Nanobody variants against Arabidopsis At1g05835

Our target was At1g05835, an uncharacterized protein from Arabidopsis thaliana. The chain we will look at may be just one domain of it, and the site was built almost entirely from loops.

Here is the target sequence: AICEGKSSEPAVRQTQVKWREGKKFRVEVMNKCPMCPIINLRLKCQGFPQSLVDPTFLRVLSSSAGNCVVNDGLPLSPMQTLSFNYSNTHQFALRPLSWSFQCE

And here is the starting binder, a nanobody: QVQLQESGGGLVQPGGSLRLSCAASGFFSSLDYGYWVRQAPEKGLEWVSTINKDGSKIYYKDSVKGRFTVSRDNAKNTLYLQMNSLKPEDAAQYYCAALRIVGRRARYYRGQGTQVTVSS

In silico complex, binder last:
């Protein structure tokens, strides 16, 4: 079936970008499926505080359980990358937690 | 309601060419993505190519890159697939598909398919 398997897992990449005061991290969340939108994308976001990010990009449902909603629950289109930044003294781990592809 | 109808399939020798067309009725201009997918006997559905609404984003399955070209003519409500240098592994029923995204909902449309046969 289309976009089944580990190679279709959404990608989360963080890079440190230069910033005048402190550290800034760019987060890129990518739907790697060339055909199907991702719906219901959640990230594991242990300890991530809501104050660091606009909730339309990443909404913290539970900081202690590490459950965050990407894109305010809207679909990520085929091959779409959603990007946002946050500033902090160190990088938080952000990894895909759950997702579904809408292929039908 | 969108309905899709493929045409242009047929029998061709290896190395030959075919051009598939997909005529759409209904809300074609609202379709965010157009696709070609294919299915060979006893295989699952396989993605071939994607084109977005204005043609600025086009993707191909690796095995068809350089041989297949997808295009879209929104004024004619038509999606095309030009297939060159055809190989036996390209033989399949080819389906046109499209995606419409409205808010939180994604809806797919798929045609009935057109057969492509490649034989020496």
């Amino acid at each position: 079936a289309i976009c089944e398997g580990k190679s279709s897992e959404p990608a989360v990449r963080q890079t440190q970008v230069k910033w005048r005061e402190g550290k800034k991290f760019r987060v890129e969340v990518m739907n790697k499926c060339p055909m199907c939108p991702i719906i219901n994308l959640r990230l594991k976001c242990q300890g991530f505080p809501q104050s660091l990010v606009d909730p339309t990009f990443l909404r913290v449902l539970s900081s202690s359980a590490g459950n965050c909603v990407v894109n305010d629950g809207l679909p990520l289109s085929p091959m779409q990358t959603l990007s946002f930044n946050y500033s902090n003294t160190h990088q938080f781990a952000l990894r895909p937690l759950s997702w579904s592809f809408q292929c039908e | 309601q969108v309905q899709l109808q493929e045409s242009g399939g047929g029998l061709v020798q290896p190395g030959g060419s075919l051009r598939l067309s997909c005529a759409a009725s209904g809300f074609f201009s609202s379709l965010d993505y157009g696709y070609w997918v294919r299915q060979a006997p006893e295989k699952g559905l396989e993605w071939v190519s994607t084109i977005n609404k204005d043609g600025s984003k086009i993707y191909y399955k690796d095995s068809v890159k350089g041989r297949f070209t997808v295009s879209r003519d929104n004024a004619k409500n038509t999606l095309y697939l030009q297939m060159n240098s055809l190989k036996p592994e390209d033989a399949a029923q080819y389906y046109c598909a499209a995606l419409r995204i409205v808010g939180r909902r994604a809806r797919y449309y798929r045609g009935q398919g057109t057969q492509v046969t490649v034989s020496s």

On the target, the site brought together Ile2, a stretch from Pro34 to Ile39, another from Asp72 to Met79, and the tail from Gln102 to Glu104. Numbering runs sequentially along each chain, not by an antibody scheme. Every structure and binding effect here was inferred by computation, not observed in an experiment. All mutations were in the binder, and each variant was made from and compared with the baseline, the best design up to that point.

1. We begin with Gly34→Ala in CDR1, plus Ala106→Leu and Tyr108→Phe in CDR3. Gly34 had no steady contact, and Ala106 touched target Gln102. Tyr108 lay against target Met35, Pro37, Cys103 and Glu104 and hydrogen-bonded to that methionine's backbone. This variant ranked lower. Leu106 additionally reached target Pro37 and Pro75, but Phe108 lacked the hydrogen bond, the pose shifted, and binder Tyr33 left target Ser77 and Pro78. We cannot assign the loss to any one mutation.

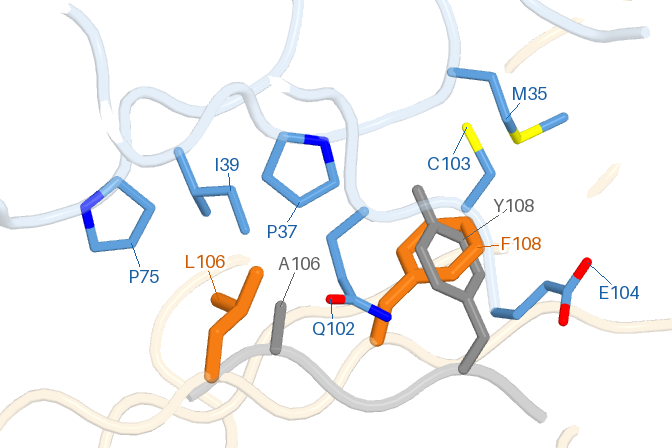
Tyr108→Phe and Ala106→Leu, with old side chains in gray, new ones in orange, and target residues including Met35, Pro37 and Gln102 in blue. Dashes in these pictures mark polar contacts in a single prediction; some don't hold up in repeat predictions, and the text doesn't count them.

2. Ile58→Thr changed a CDR2 residue that had no lasting contact with the target. It was predicted to impair binding. Threonine made no such contact either, but elsewhere binder Leu99 lost target Pro37, and binder Arg104 lost target Asp72 and Leu74, while other contacts formed. The effect was presumably indirect.

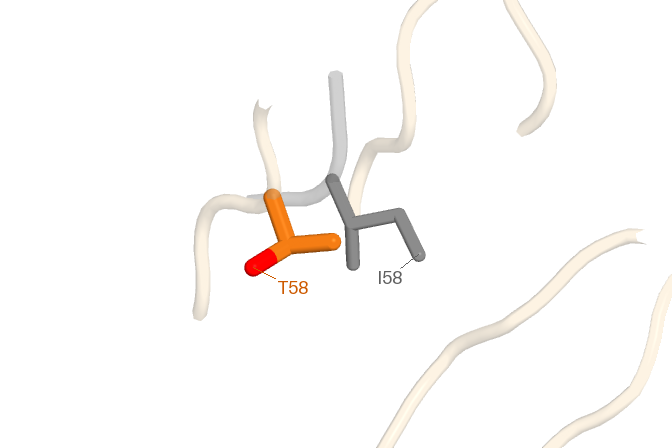
Ile58→Thr, with no target residue near enough to be drawn.

3. Now consider Arg104→Trp in CDR3. The arginine hydrogen-bonded to the backbone of target Asp72 and Gly73 and rested against target Leu74. The variant ranked far lower. Tryptophan spread over target Ile39, Gly73, Leu74 and Pro75, and its backbone bonded to target Gln102, but the arginine's hydrogen bonds were gone. Extra nonpolar contact apparently could not replace a guanidinium group, which is well suited to exposed backbone carbonyls.

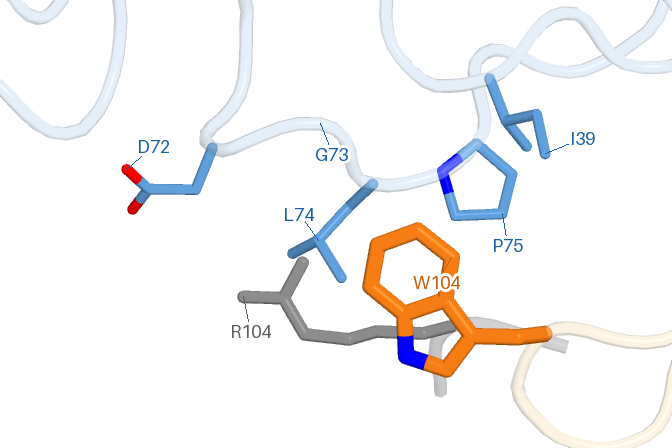
Arg104→Trp beside target Ile39 and Asp72 through Pro75.

4. Ile101→Thr, Arg104→Val and Tyr108→Gln came together in CDR3. Ile101 only grazed target Pro75 and Ser77, Arg104 held the target's Asp72 loop, and Tyr108 spanned target Met35, Pro37 and the tail. The combination was predicted to impair binding. Thr101 settled against target Pro75, but Val104 hardly reached that loop. Gln108 kept the bond to target Met35 while losing target Pro37 and Cys103. Losing either the arginine or the ring could have been costly.

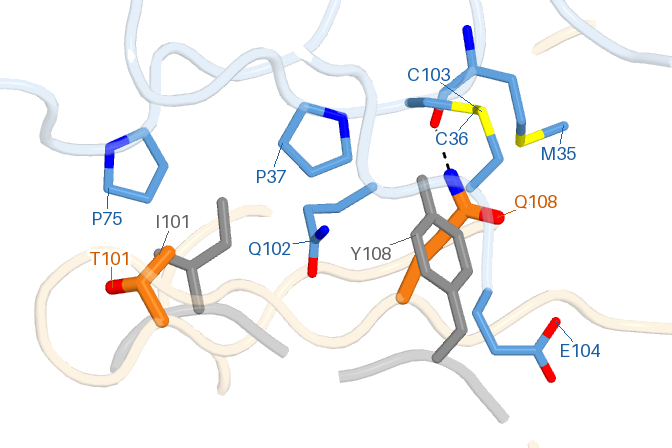
Tyr108→Gln and Ile101→Thr with target Met35, Pro37, Pro75 and Glu104.

5. Tyr59→Arg replaced the CDR2 ring that leaned on target Met79, a strand residue. It was predicted to impair binding severely, and the nanobody could no longer be placed reliably. Aromatic rings pair well with methionine, so a flexible, charged side chain was probably a poor substitute.

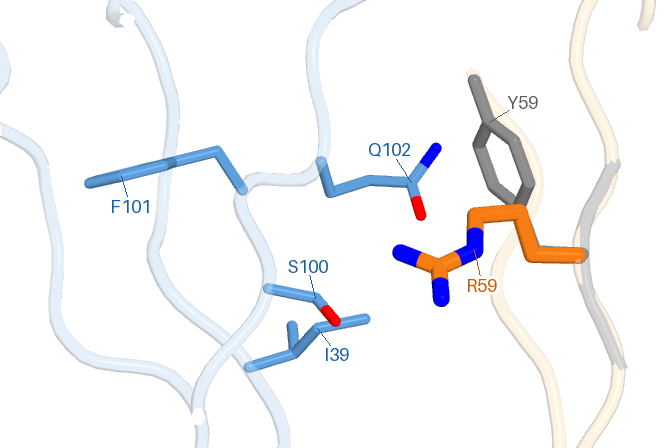
Tyr59→Arg, with the old binder laid onto the new pose, near target Ile39, Ser100, Phe101 and Gln102.

6. With Tyr108→Ser, a small polar residue replaced the ring lying between target Met35, Pro37 and the tail. This ranked lower than the baseline. Serine hydrogen-bonded to the backbone of target Gln102 and Cys103, but the ring's packing vanished, the pose moved, and binder Tyr33 came away from target Ser77 and Pro78. That suggested filling this space mattered more than making hydrogen bonds in it.

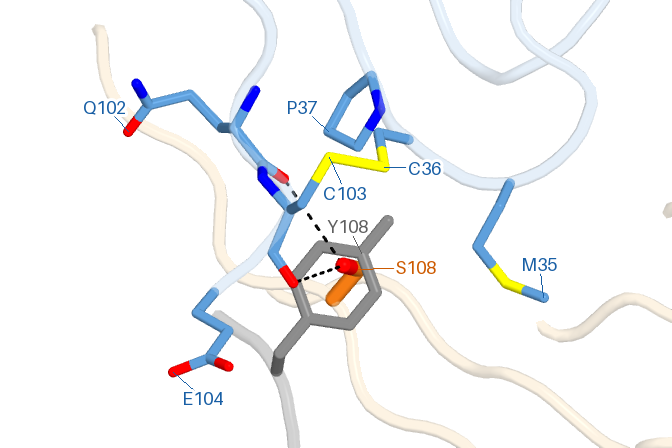
Tyr108→Ser among target Met35 through Pro37 and Gln102 through Glu104.

7. The next variant combined Tyr33→Gln, Arg104→Leu and Tyr108→Ile. Tyr33, in CDR1, covered target Ser77 and Pro78, Arg104 bonded to target Asp72 and Gly73, and Tyr108 met target Met35, Pro37 and the tail. It ranked far lower, and the modelled complex was too uncertain to read contacts from. Removing the rings and the arginine together likely took away too much, though their shares could not be separated.

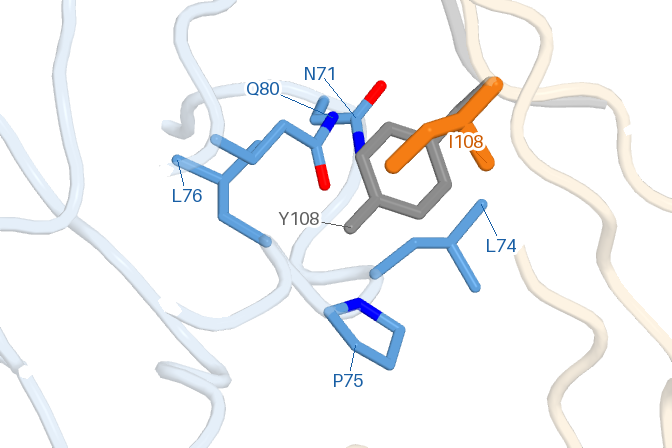
Tyr108→Ile, with the old binder superimposed on the new pose, near target Asn71, Leu74, Pro75, Leu76 and Gln80.

8. Arg104→Glu reversed the charge on the side chain that bonded to the backbone of target Asp72 and Gly73. The mutation was predicted to impair binding greatly, and no dependable pose emerged. Glutamate's side chain cannot donate those hydrogen bonds, and it may also have been repelled by the target's carbonyls and Asp72.

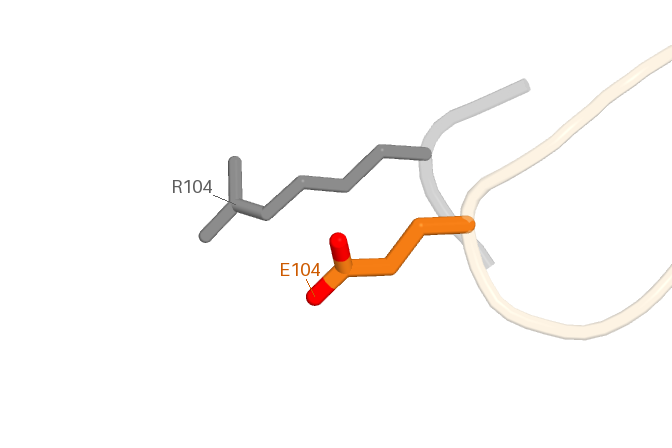
Arg104→Glu, with the old binder laid onto the new pose and no target residue close enough to draw.

9. Leu31→Phe, Ile58→Thr and Ala106→Leu placed a mutation in each CDR. Of the old residues, only Ala106 had a steady partner, target Gln102. This variant ranked higher and became the baseline, carrying all three mutations forward. Leu106 spanned target Pro37, Pro75 and Gln102, while Phe31 and Thr58 made no consistent contact. Binder Tyr33 gained a bond to the backbone of target Pro78, and binder Tyr108 switched its bond from target Met35 to Gln102. Leucine against the proline rings was a plausible contributor, but it was not tested alone and had also appeared in the lower-ranked first variant.

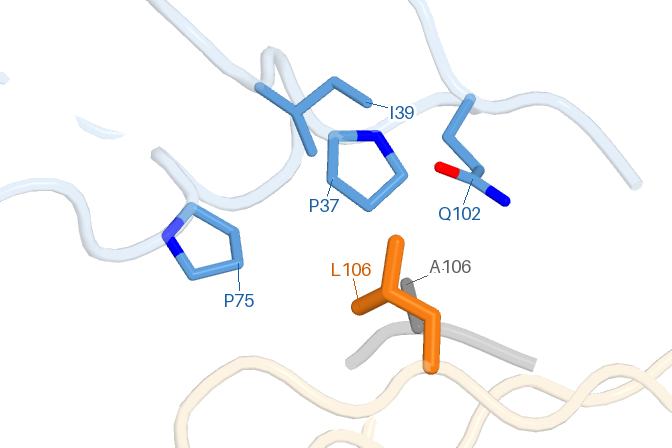
Ala106→Leu with target Pro37, Ile39, Pro75 and Gln102.

10. Gly103→Met added a side chain where CDR3 just brushed target Leu74 and Pro75. It ranked lower. Methionine found no stable partner, and its binder neighbour Arg104 lost its hydrogen bonds to target Asp72 and Gly73. Glycine's flexibility may have allowed the loop shape that aimed the arginine.

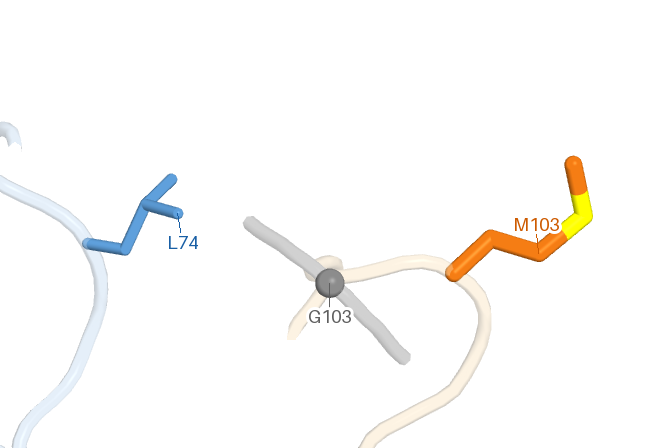
Gly103→Met next to target Leu74.

11. Then came Arg104→Val on its own. In this baseline, the arginine bonded to the backbone of target Asp72 and Gly73 and lay against that glycine. The variant ranked far lower. Valine only skimmed target Leu74 and Pro75, and binder Tyr33 and Trp47 lost contacts too. As with tryptophan and glutamate, the likely problem was an inability to reproduce arginine's hydrogen bonds.

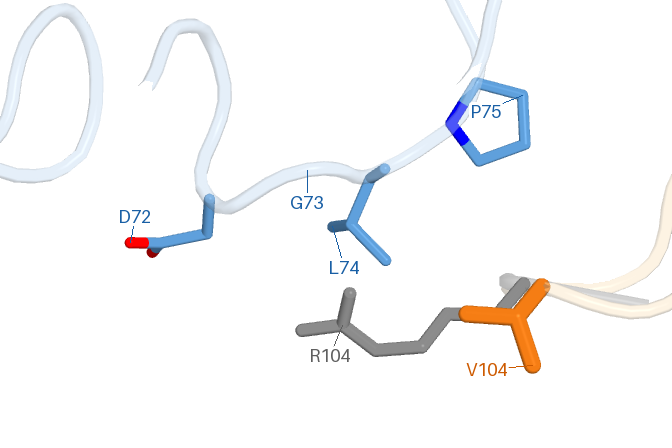
Arg104→Val facing target Asp72, Gly73, Leu74 and Pro75.

12. Tyr35→Val, Tyr59→Val and Gly103→Tyr were made together. Binder Tyr35, in CDR1, touched target Met35 and bonded to its backbone, Tyr59 met target Met79, and Gly103 sat at the edge of target Leu74 and Pro75. The set was predicted to impair binding sharply, leaving no trustworthy pose. That fitted the earlier losses at binder positions 59 and 103, so it said little about valine at position 35.

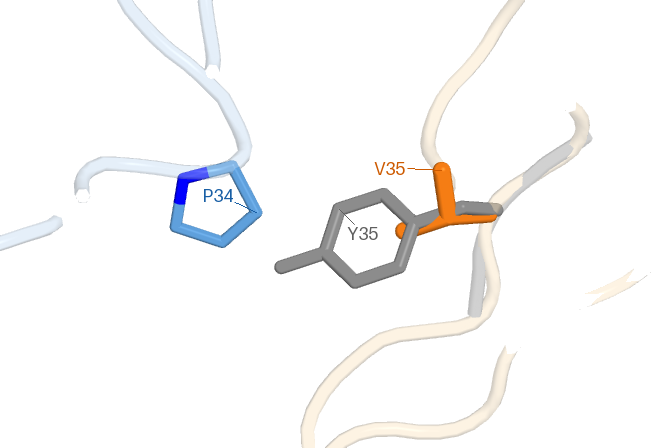
Tyr35→Val near target Pro34, with the old binder overlaid on the new pose.

13. Tyr108→Phe removed just a hydroxyl. By now the tyrosine lay along target Gln102, Cys103 and Glu104, bonding to the glutamine's backbone. The mutation was predicted to improve binding and joined the baseline. Phenylalanine gave up the hydrogen bond, kept the packing along the tail and added target Pro37, so a plain nonpolar ring seemed to fit better. Recall that the first variant contained this same mutation: a combination can hide the value of one of its parts.

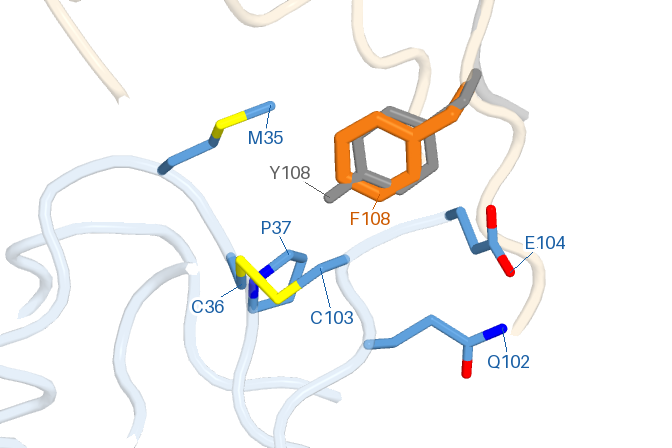
Tyr108→Phe with target Met35 through Pro37 and Gln102 through Glu104.

14. Ser29→Glu in CDR1 was combined with the reversions Leu106→Ala and Phe108→Tyr. Ser29 had no regular contact, Leu106 touched target Pro37, Pro75 and Gln102, and Phe108 touched target Pro37 and the tail. The result ranked far lower. Ala106 retained only target Pro37, Tyr108 bonded to the backbone of target Met35 and Cys36, and Glu29 found no steady partner. Lost packing at position 106 was a reasonable suspect, though the restored hydroxyl and the new charge could also have contributed.

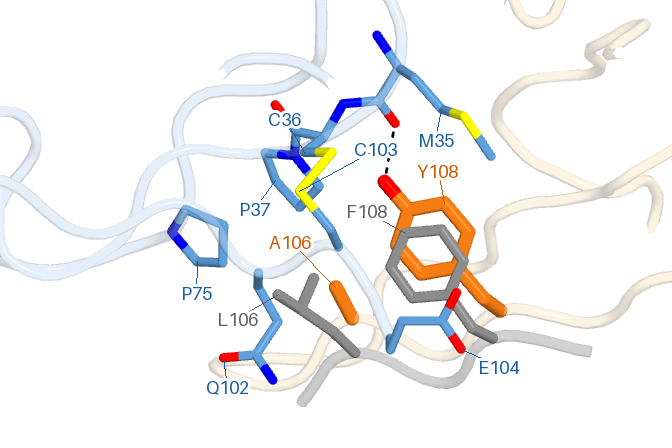
Phe108→Tyr and Leu106→Ala with target Met35, Cys36, Pro37, Pro75 and Gln102.

15. Leu106→Val shortened the side chain lying against target Pro37, Pro75 and Gln102. Predicted binding was about the same, and the baseline kept leucine. Valine reached the same residues and added a hydrogen bond from its backbone to target Gln102. Either branched hydrophobic side chain appeared large enough for this spot.

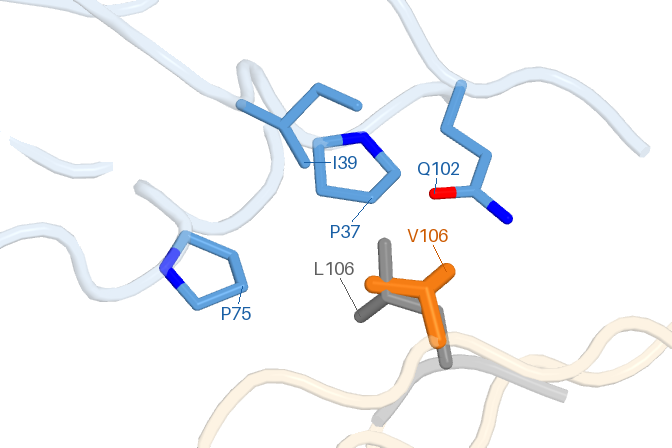
Leu106→Val beside target Pro37, Ile39, Pro75 and Gln102.

16. Phe108→Arg put a charged side chain where the ring met target Pro37 and the tail. It was predicted to impair binding. Arginine bonded to the backbone of target Met35, Gln102 and Cys103 but did not reproduce the ring's packing, and binder Tyr35 and Val37 lost interactions with target Met35. As with serine, polar bonds seemed a poor trade for an aromatic face.

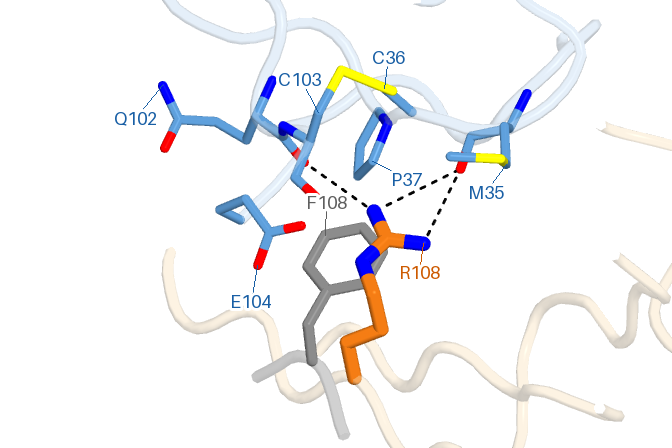
Phe108→Arg among target Met35, Pro37, Gln102 and Cys103.

17. Tyr35→Phe took the hydroxyl from the CDR1 residue that touched target Met35 and bonded to its backbone. This variant ranked slightly higher and became the baseline. Phenylalanine stayed against the methionine and also reached target Pro78, while binder Ile101 gained target Ser77 and binder Phe108 lost target Gln102. The added packing may have just outweighed the missing hydrogen bond.

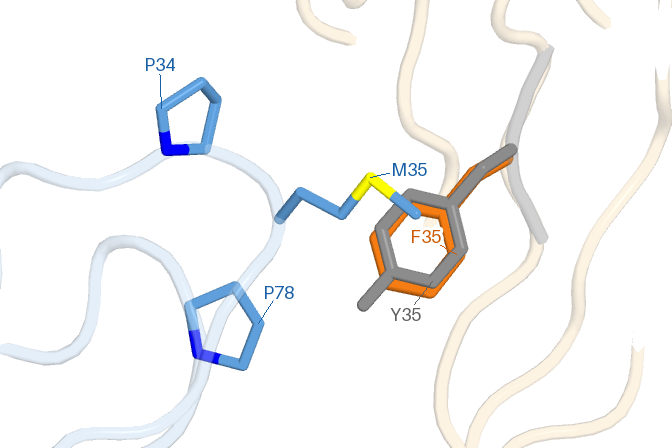
Tyr35→Phe with target Pro34, Met35 and Pro78.

That baseline was the best design overall. It carried Leu31→Phe, Tyr35→Phe, Ile58→Thr, Ala106→Leu and Tyr108→Phe, ranked far higher than the start, and had a confidently predicted interface.

Here is its sequence: QVQLQESGGGLVQPGGSLRLSCAASGFFSSFDYGFWVRQAPEKGLEWVSTINKDGSKTYYKDSVKGRFTVSRDNAKNTLYLQMNSLKPEDAAQYYCAALRIVGRRLRFYRGQGTQVTVSS

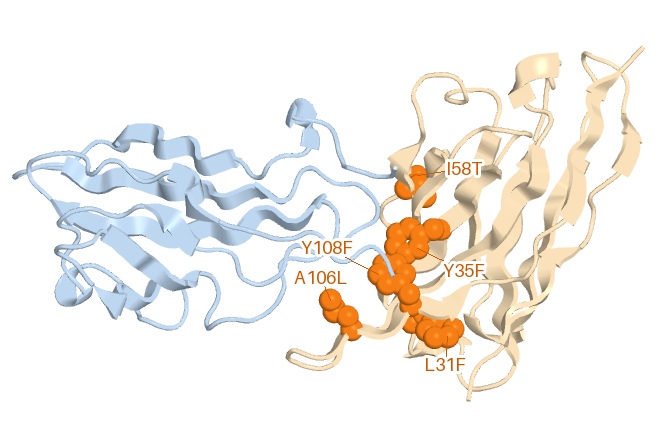
The whole final complex, with the target in pale blue, the binder in pale orange, and side chains that differ from the start as orange spheres.

So what did this target want from a binder? The predictions favored aromatic and nonpolar side chains against its prolines and methionines. In CDR3, that meant phenylalanine at 108 against target Pro37 and the tail, and leucine or valine at 106 against target Pro37 and Pro75. Elsewhere they favored tyrosine over arginine at 59, against target Met79, and narrowly preferred phenylalanine at 35. Binder Tyr33, Val37, Trp47, Thr50, Leu99 and Ile101 completed the interface, though none was varied alone.

The clearest polar preference was for arginine at binder position 104, bonding to the backbone of the target's Asp72 loop, with glycine beside it at 103. Phe31 and Thr58 earned no individual credit, and Thr58 alone had ranked lower. The predictions argued against replacing that arginine, adding bulk at the neighbouring glycine, or trading the rings at 59 and 108 for polar or charged side chains, even where new hydrogen bonds could form.